Scientist: The binder covers a largely helical, nonpolar surface with a few charged patches, on an L-2-amino-thiazoline-4-carboxylic acid hydrolase-like protein from Actinomycetes.

The target sequence is MDEPARHNVRMTLALLAAYQLLGSLDLVRAAFTEPLAEMVRDATTAMLDYAEDPYQAMVDLAKAREEHFFGAGFTFEHAVDDGTRFHQDVHRCLYHEVLAGNGSPELAPVMCAFDGNWIEAIDPDRHGFRFDRATTIGTGGPVCPFHFNRVTASATPAG

The starting minibinder is RRRRRRRSDSDDEDFRLFFMLMFLLMMKAVIKALLKVAKKSGGGSEDDKEKLFKKLQKKFKKLEKKNLGSGDPDDDFFDFFLALLE

Backbone model:
């Protein structure tokens, strides 16, 4: 287990400990997602607003997150990476494994909900790309499809 | 020989430090939110917040031992971080 995986286990266990003490999924979701919402959104917006190519900046960050944020407990596949579309599929989720292994799989969607903080910073009209994640492992899906598409790649001919 | 688009060692260290900071901020936020809930649900005294914090710490350490074992390289770092929040 590498350093990011150890940190992610600890973060997940802190959330689980909080859940066991409070007994409320809603309170834990709010406690996890809300305190950093503005900071994460604003930092992401600043990165995208100042980048020469906001799509490429986001793709570079997504690749860096694999190694430096997520680590060995996650399995990634770059299903598409062609300069106009980047589809990063997550096949193994450490958050879900830890929570399910400790009897609380219902908490896994809280980890997924934190991503809303940076997802909401993406403005397709300003930044020229769109993010889509139709499902997650934490919500019962087979994969977590982190799909980034340039607006011209996803909307060009069909409008 | 000019390059493939490999990130430099300096860029990798910058990303590592950035994401380590994000991890610490996320942990701090969770702990602060727990203490805020304790204030609303209990008497709201500093003693009640201290009791909840110690319960959280004890429960977390038990889970940590179960899932990561003893002697993990990061054990002292996380204990130090939790102590700073008291």
């Amino acid at each position: 287990m590498d350093e990011p995986a150890r940190h992610n286990v600890r973060m997940t266990l802190a959330l689980l400990a909080a859940y066991q003490l409070l007994g409320s999924l809603d309170l834990v979701r709010a406690a996890f997602t809300e305190p950093l919402a503005e900071m994460v959104r604003d930092a992401t917006t600043a990165m995208l607003d100042y980048a020469e190519d906001p799509y490429q900046a986001m793709v570079d960050l997504a690749k860096a997150r694999e190694e430096h944020f997520f680590g060995a407990g996650f399995t990634f596949e770059h299903a598409v990476d062609d300069g106009t579309r980047f589809h990063q599929d997550v096949h193994r989720c450490l958050y879900h494994e830890v929570l399910a292994g400790n009897g609380s799989p219902e908490l896994a969607p809280v980890m997924c909900a934190f991503d809303g903080n940076w997802i909401e910073a993406i403005d397709p009209d300003r930044h020229g790309f769109r993010f889509d994640r139709a499902t997650t492992i934490g919500t019962g899906g087979p994969v977590c499809p982190f799909h980034f598409n340039r607006v011209t790649a996803s909307a060009t001919p069909a409008g | 020989r000019r390059r493939r688009r490999r990130r430099s060692d300096s860029d990798d260290e910058d990303f590592r430090l950035f994401f380590m900071l994000m991890f610490l901020l996320m942990m701090k936020a969770v702990i602060k939110a727990l203490l805020k809930v304790a204030k609303k649900s209990g008497g709201g005294s500093e003693d009640d917040k201290e009791k909840l914090f110690k319960k959280l710490q004890k429960k977390f350490k038990k889970l940590e031992k179960k899932n990561l074992g003893s002697g993990d390289p990061d054990d002292d770092f996380f204990d130090f971080f939790l102590a700073l929040l008291e």

How do we judge its variants?

Colleague: Structures and outcomes are all computed, with nothing measured in a lab. Each variant is compared with the parent sequence, the best design so far.

Scientist: Would Ala33Gly + Asp74Met mature affinity?

Colleague: No, predicted affinity stays flat. Gly33 only grazes target Ala31, where alanine rested. Met74 lies against target Arg10, giving up salt bridges to Arg6 and Arg10 but escaping the like charge of Glu3. Those effects may cancel.

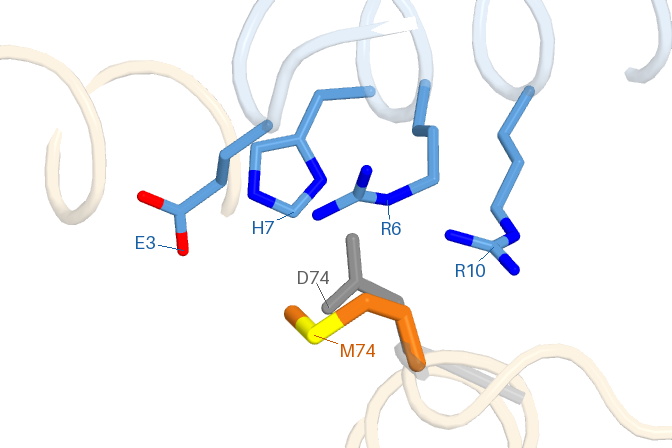
Asp74Met near target Glu3, Arg6, His7 and Arg10, with the old side chain gray, the new orange and target residues blue. Dashes in these pictures mark polar contacts in a single prediction; some don't hold up in repeat predictions, and the text doesn't count them.

Scientist: Would Phe19Ile + Glu64Phe leave binding unaffected?

Colleague: No, predicted binding drops. Ile19 keeps target His68 and Phe69 but loses Arg65, while Phe64 exchanges a salt bridge to target Arg10 for nonpolar contact with Arg10 and Leu13. Either could be responsible.

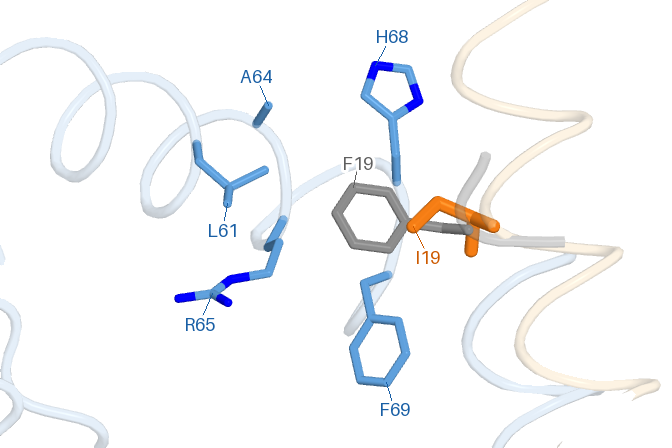
Phe19Ile beside target Arg65, His68 and Phe69.

Scientist: Does Ala29Val + Phe60Tyr disrupt association?

Colleague: No, modelled association is about the same. Val29 still meets target Pro35 and Leu36, and Tyr60 still covers target Arg10, Leu13 and Ala14. Both sites seem to tolerate a little extra bulk.

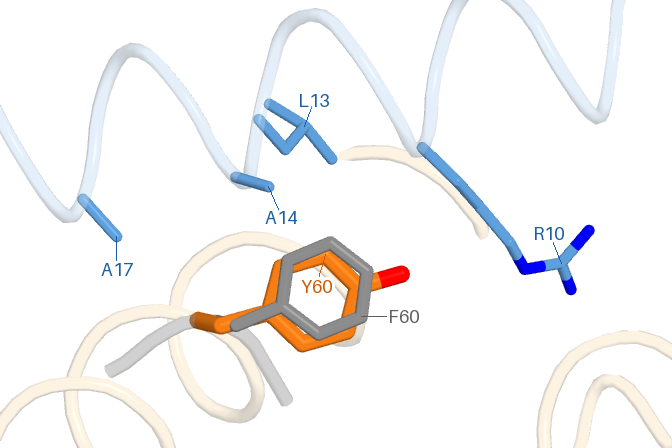
Phe60Tyr beside target Arg10, Leu13 and Ala14.

Scientist: Is Phe23Ser + Leu68Trp an upgrade or a downgrade?

Colleague: A predicted downgrade. Ser23 makes a backbone hydrogen bond with target His7 but loses the ring's contact with Met11. Trp68 adds target Arg6 to leucine's partners, Met1, Val9 and Arg10. Lost nonpolar cover or crowding could explain it.

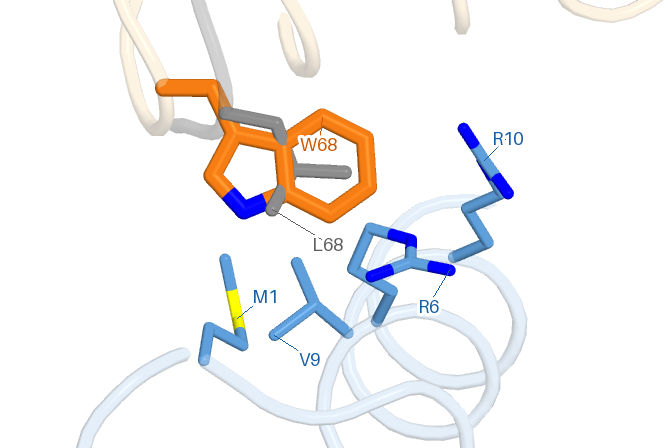
Leu68Trp among target Met1, Arg6, Val9 and Arg10.

Scientist: Does affinity mature with Arg7Trp + Ala29Lys?

Colleague: No, computed affinity holds level. Trp7 trades a salt bridge with target Glu67 for contact with Asp60, Lys63 and Ala64. Lys29 keeps target Pro35 and Leu36, presumably using its hydrocarbon stem.

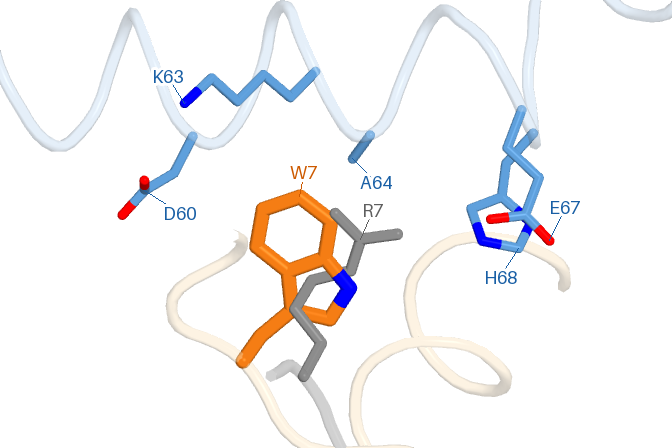
Arg7Trp near target Asp60, Lys63, Ala64 and Glu67.

Scientist: Is binding unchanged by Met26Gln + Glu64His?

Colleague: Essentially, in the prediction. Gln26 stays against target Met11, Leu36 and Phe114, though it leaves Phe32 and Phe69. His64 loses the salt bridge to target Arg10, suggesting that bridge is dispensable.

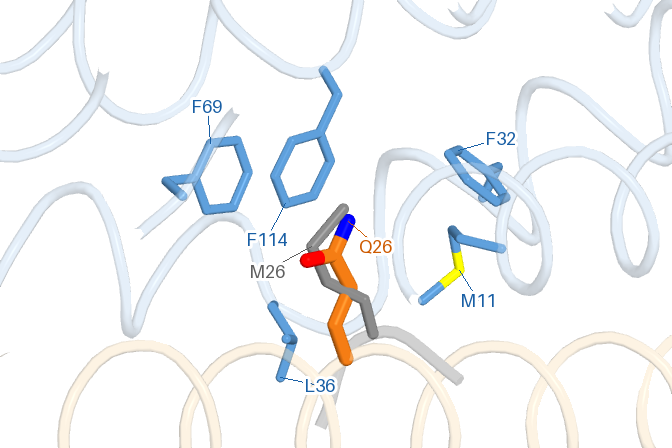
Met26Gln among target Met11, Phe32, Leu36, Phe69 and Phe114.

Scientist: Does Met22Val + Asn67Leu disturb association?

Colleague: Yes, it is predicted to. The shorter Val22 no longer reaches target Met39. Leu67 keeps target Leu13 but cannot hydrogen-bond to Asn102, and binder Lys66 loses its bond there too. Both substitutions may contribute.

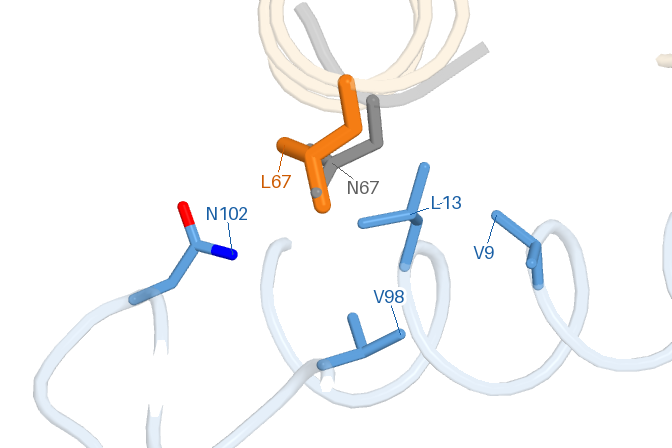
Asn67Leu beside target Leu13 and Asn102.

Scientist: Upgrade or downgrade for Met26Asp + Asp74Gln?

Colleague: A downgrade, as modelled. Asp26 retains only target Phe32 and Phe114, and Gln74 loses the salt bridges to target Arg6 and Arg10. Since Met74 and Gln26 appear tolerated, I suspect the cost of placing a charge in a greasy pocket.

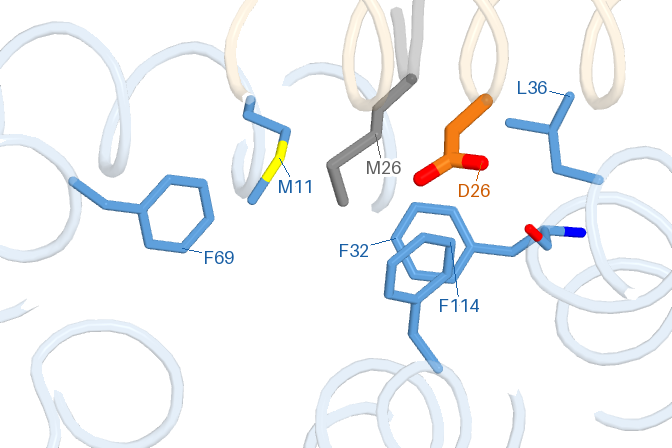
Met26Asp among target Met11, Phe32, Leu36, Phe69 and Phe114.

Scientist: Would Leu63Tyr + Leu68Met count as affinity maturation?

Colleague: No, expected affinity barely moves. Tyr63 keeps target Leu13, Leu16 and Ala17 and extends to Gln20 and Asn102. Met68 swaps target Met1 for Arg6, while the binder's salt bridges to Arg6 disappear, perhaps offsetting any gain.

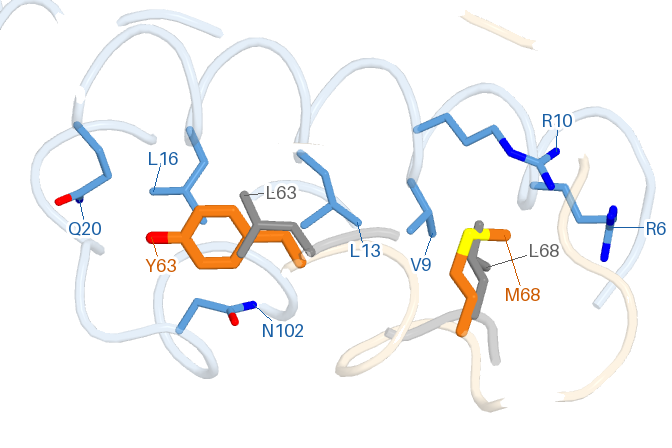
Leu63Tyr + Leu68Met near target Arg6, Val9, Leu13, Gln20 and Asn102.

Scientist: Would binding stay the same with Asp12Ser + Leu56Tyr?

Colleague: No, predicted binding rises, and this becomes the parent sequence. Ser12 has little contact with target His68, but removes a negative charge near Glu67. Tyr56 keeps leucine's hold on target Ala17, Ala18 and Leu21 and adds a hydrogen bond to the Ala14 backbone. Either could help.

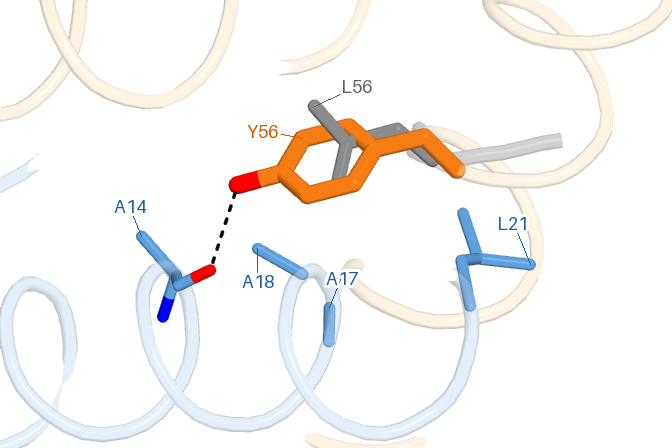
Leu56Tyr beside target Ala14, Ala17, Ala18 and Leu21.

Scientist: Is association disrupted by Phe15Leu + Leu68Phe?

Colleague: Yes, in the model. Leu15 keeps target His68 but loses Ala64. Phe68 adds target Arg6, as tryptophan does. Both variants with a ring at binder position 68 fare worse, hinting at a poor fit, though neither tests it alone.

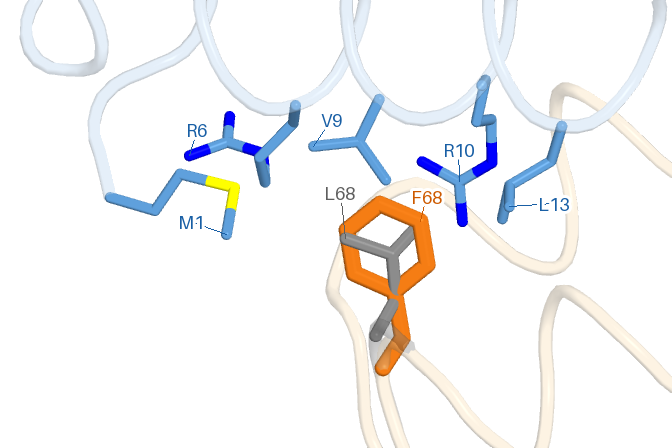
Leu68Phe among target Met1, Arg6, Val9 and Arg10.

Scientist: Is Leu34Thr + Ser41Lys a step up or down?

Colleague: A predicted step up, and both substitutions join the parent sequence. Thr34 keeps target Leu22 and exchanges Leu21 for Ala18. Serine has no steady partner, whereas the longer Lys41 hydrogen-bonds to the target Leu22 backbone. That plausibly anchors this edge, though the credit cannot be divided.

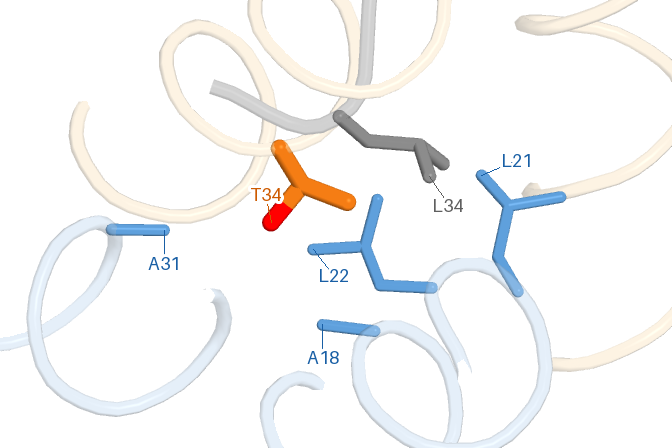
Leu34Thr beside target Ala18, Leu21 and Leu22.

Scientist: Would Phe15Leu + Val37Ile mature affinity?

Colleague: No, modelled affinity is flat. Leu15 again loses target Ala64, while Ile37 adds target Ala31 to Leu22 and Leu27. Unless Ile37 compensates, this points to Phe68 as the earlier liability.

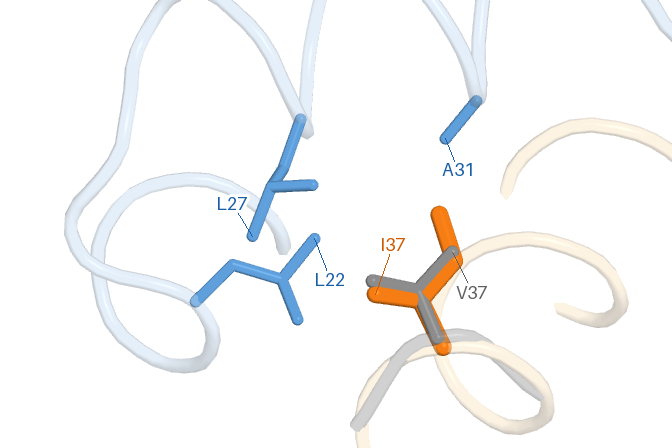
Val37Ile beside target Leu22, Leu27 and Ala31.

Scientist: Would Phe19Trp + Tyr56His leave binding as it is?

Colleague: No, predicted binding falls sharply. Trp19 keeps target Arg65, His68 and Phe69. His56 keeps the bond to the target Ala14 backbone but loses Leu21, as does binder Ala38. Lost nonpolar contact or an oversized tryptophan may matter, but the contacts hardly explain so large a fall.

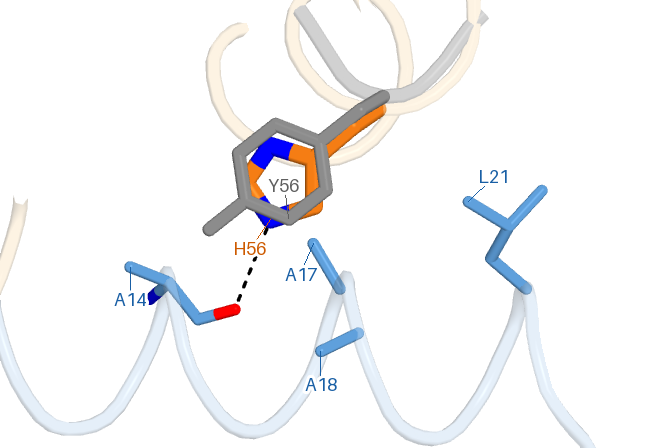
Tyr56His beside target Ala14, Ala17, Ala18 and Leu21.

Scientist: Does Glu64Arg + Asn67Asp disrupt association?

Colleague: No, computed association is much the same. Arg64 loses target Arg10 and only brushes Leu13, again suggesting a dispensable salt bridge. Asp67 preserves the hydrogen bond to target Asn102, which leucine cannot make.

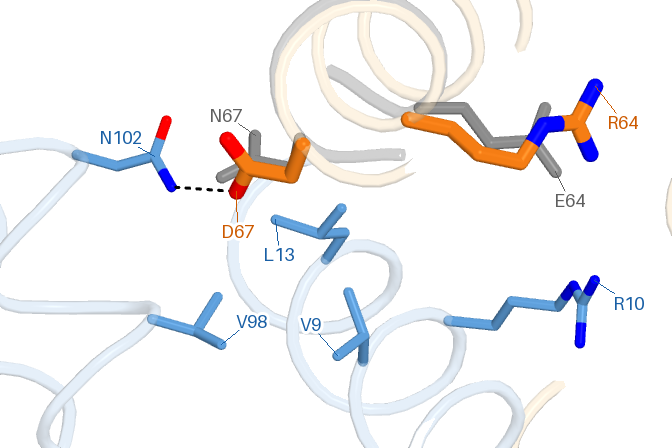
Glu64Arg + Asn67Asp near target Arg10, Leu13 and Asn102.

Scientist: And is Phe23Thr + Pro73Trp an upgrade or a downgrade?

Colleague: A predicted downgrade. Thr23 keeps target His7 and gains Met11, but loses Asn8 and Phe69. Trp73 meets target Arg10, whereas proline meets Arg6. As with serine, a small polar residue probably cannot replace the binder's Phe23, though the loop substitution may also cost something.

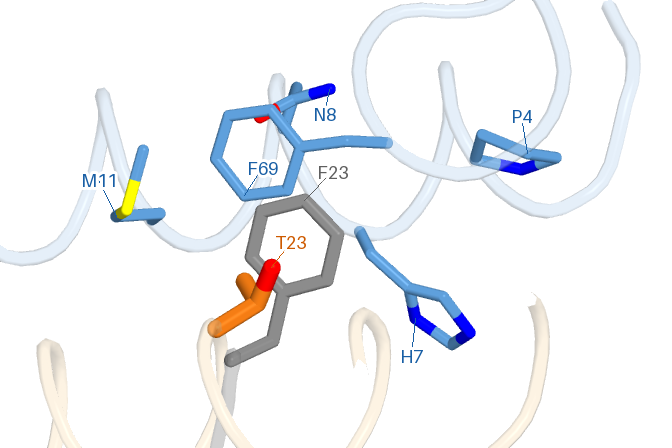
Phe23Thr near target His7, Asn8, Met11 and Phe69.

Scientist: Which design comes out best?

Colleague: The one carrying Asp12Ser + Leu56Tyr + Leu34Thr + Ser41Lys. It is predicted to bind far better than the start, with a confidently modelled interface.

Its sequence is RRRRRRRSDSDSEDFRLFFMLMFLLMMKAVIKATLKVAKKKGGGSEDDKEKLFKKYQKKFKKLEKKNLGSGDPDDDFFDFFLALLE

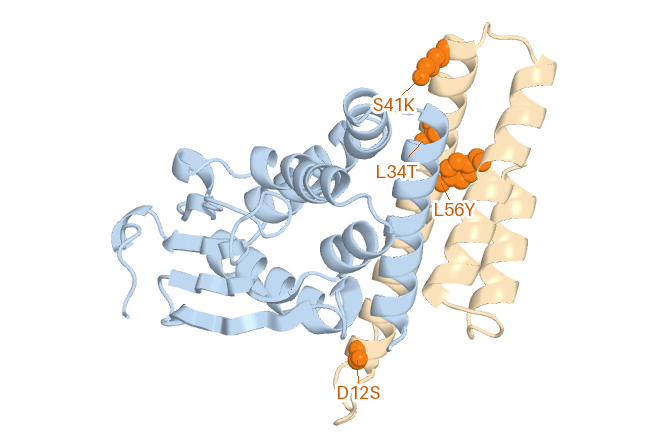
The final complex, with the target pale blue, the binder pale orange and side chains that differ from the start as orange spheres.

Scientist: So what does this target want from a binder?

Colleague: Paired substitutions leave each position's role an inference. On the binder's first helix, the predictions favor phenylalanines at 19 and 23, against target His68, Phe69 and His7, and an uncharged residue at 26 in the nonpolar pocket. They also favor serine at 12 near target Glu67, and threonine at 34 with lysine at 41 around target Leu22.

On the second helix, they favor tyrosine at 56 reaching target Ala14 and Leu21, an aromatic at 60, a hydrogen-bonding residue at 67 for target Asn102, and leucine or methionine at 68. Acidic binder residues surround target Arg10, though the bridges from 64 and 74 each look expendable.

The predictions argue against small polar residues at binder position 23, aspartate at 26 and rings at 68, and against the pairs Phe19Ile + Glu64Phe, Met22Val + Asn67Leu and especially Phe19Trp + Tyr56His.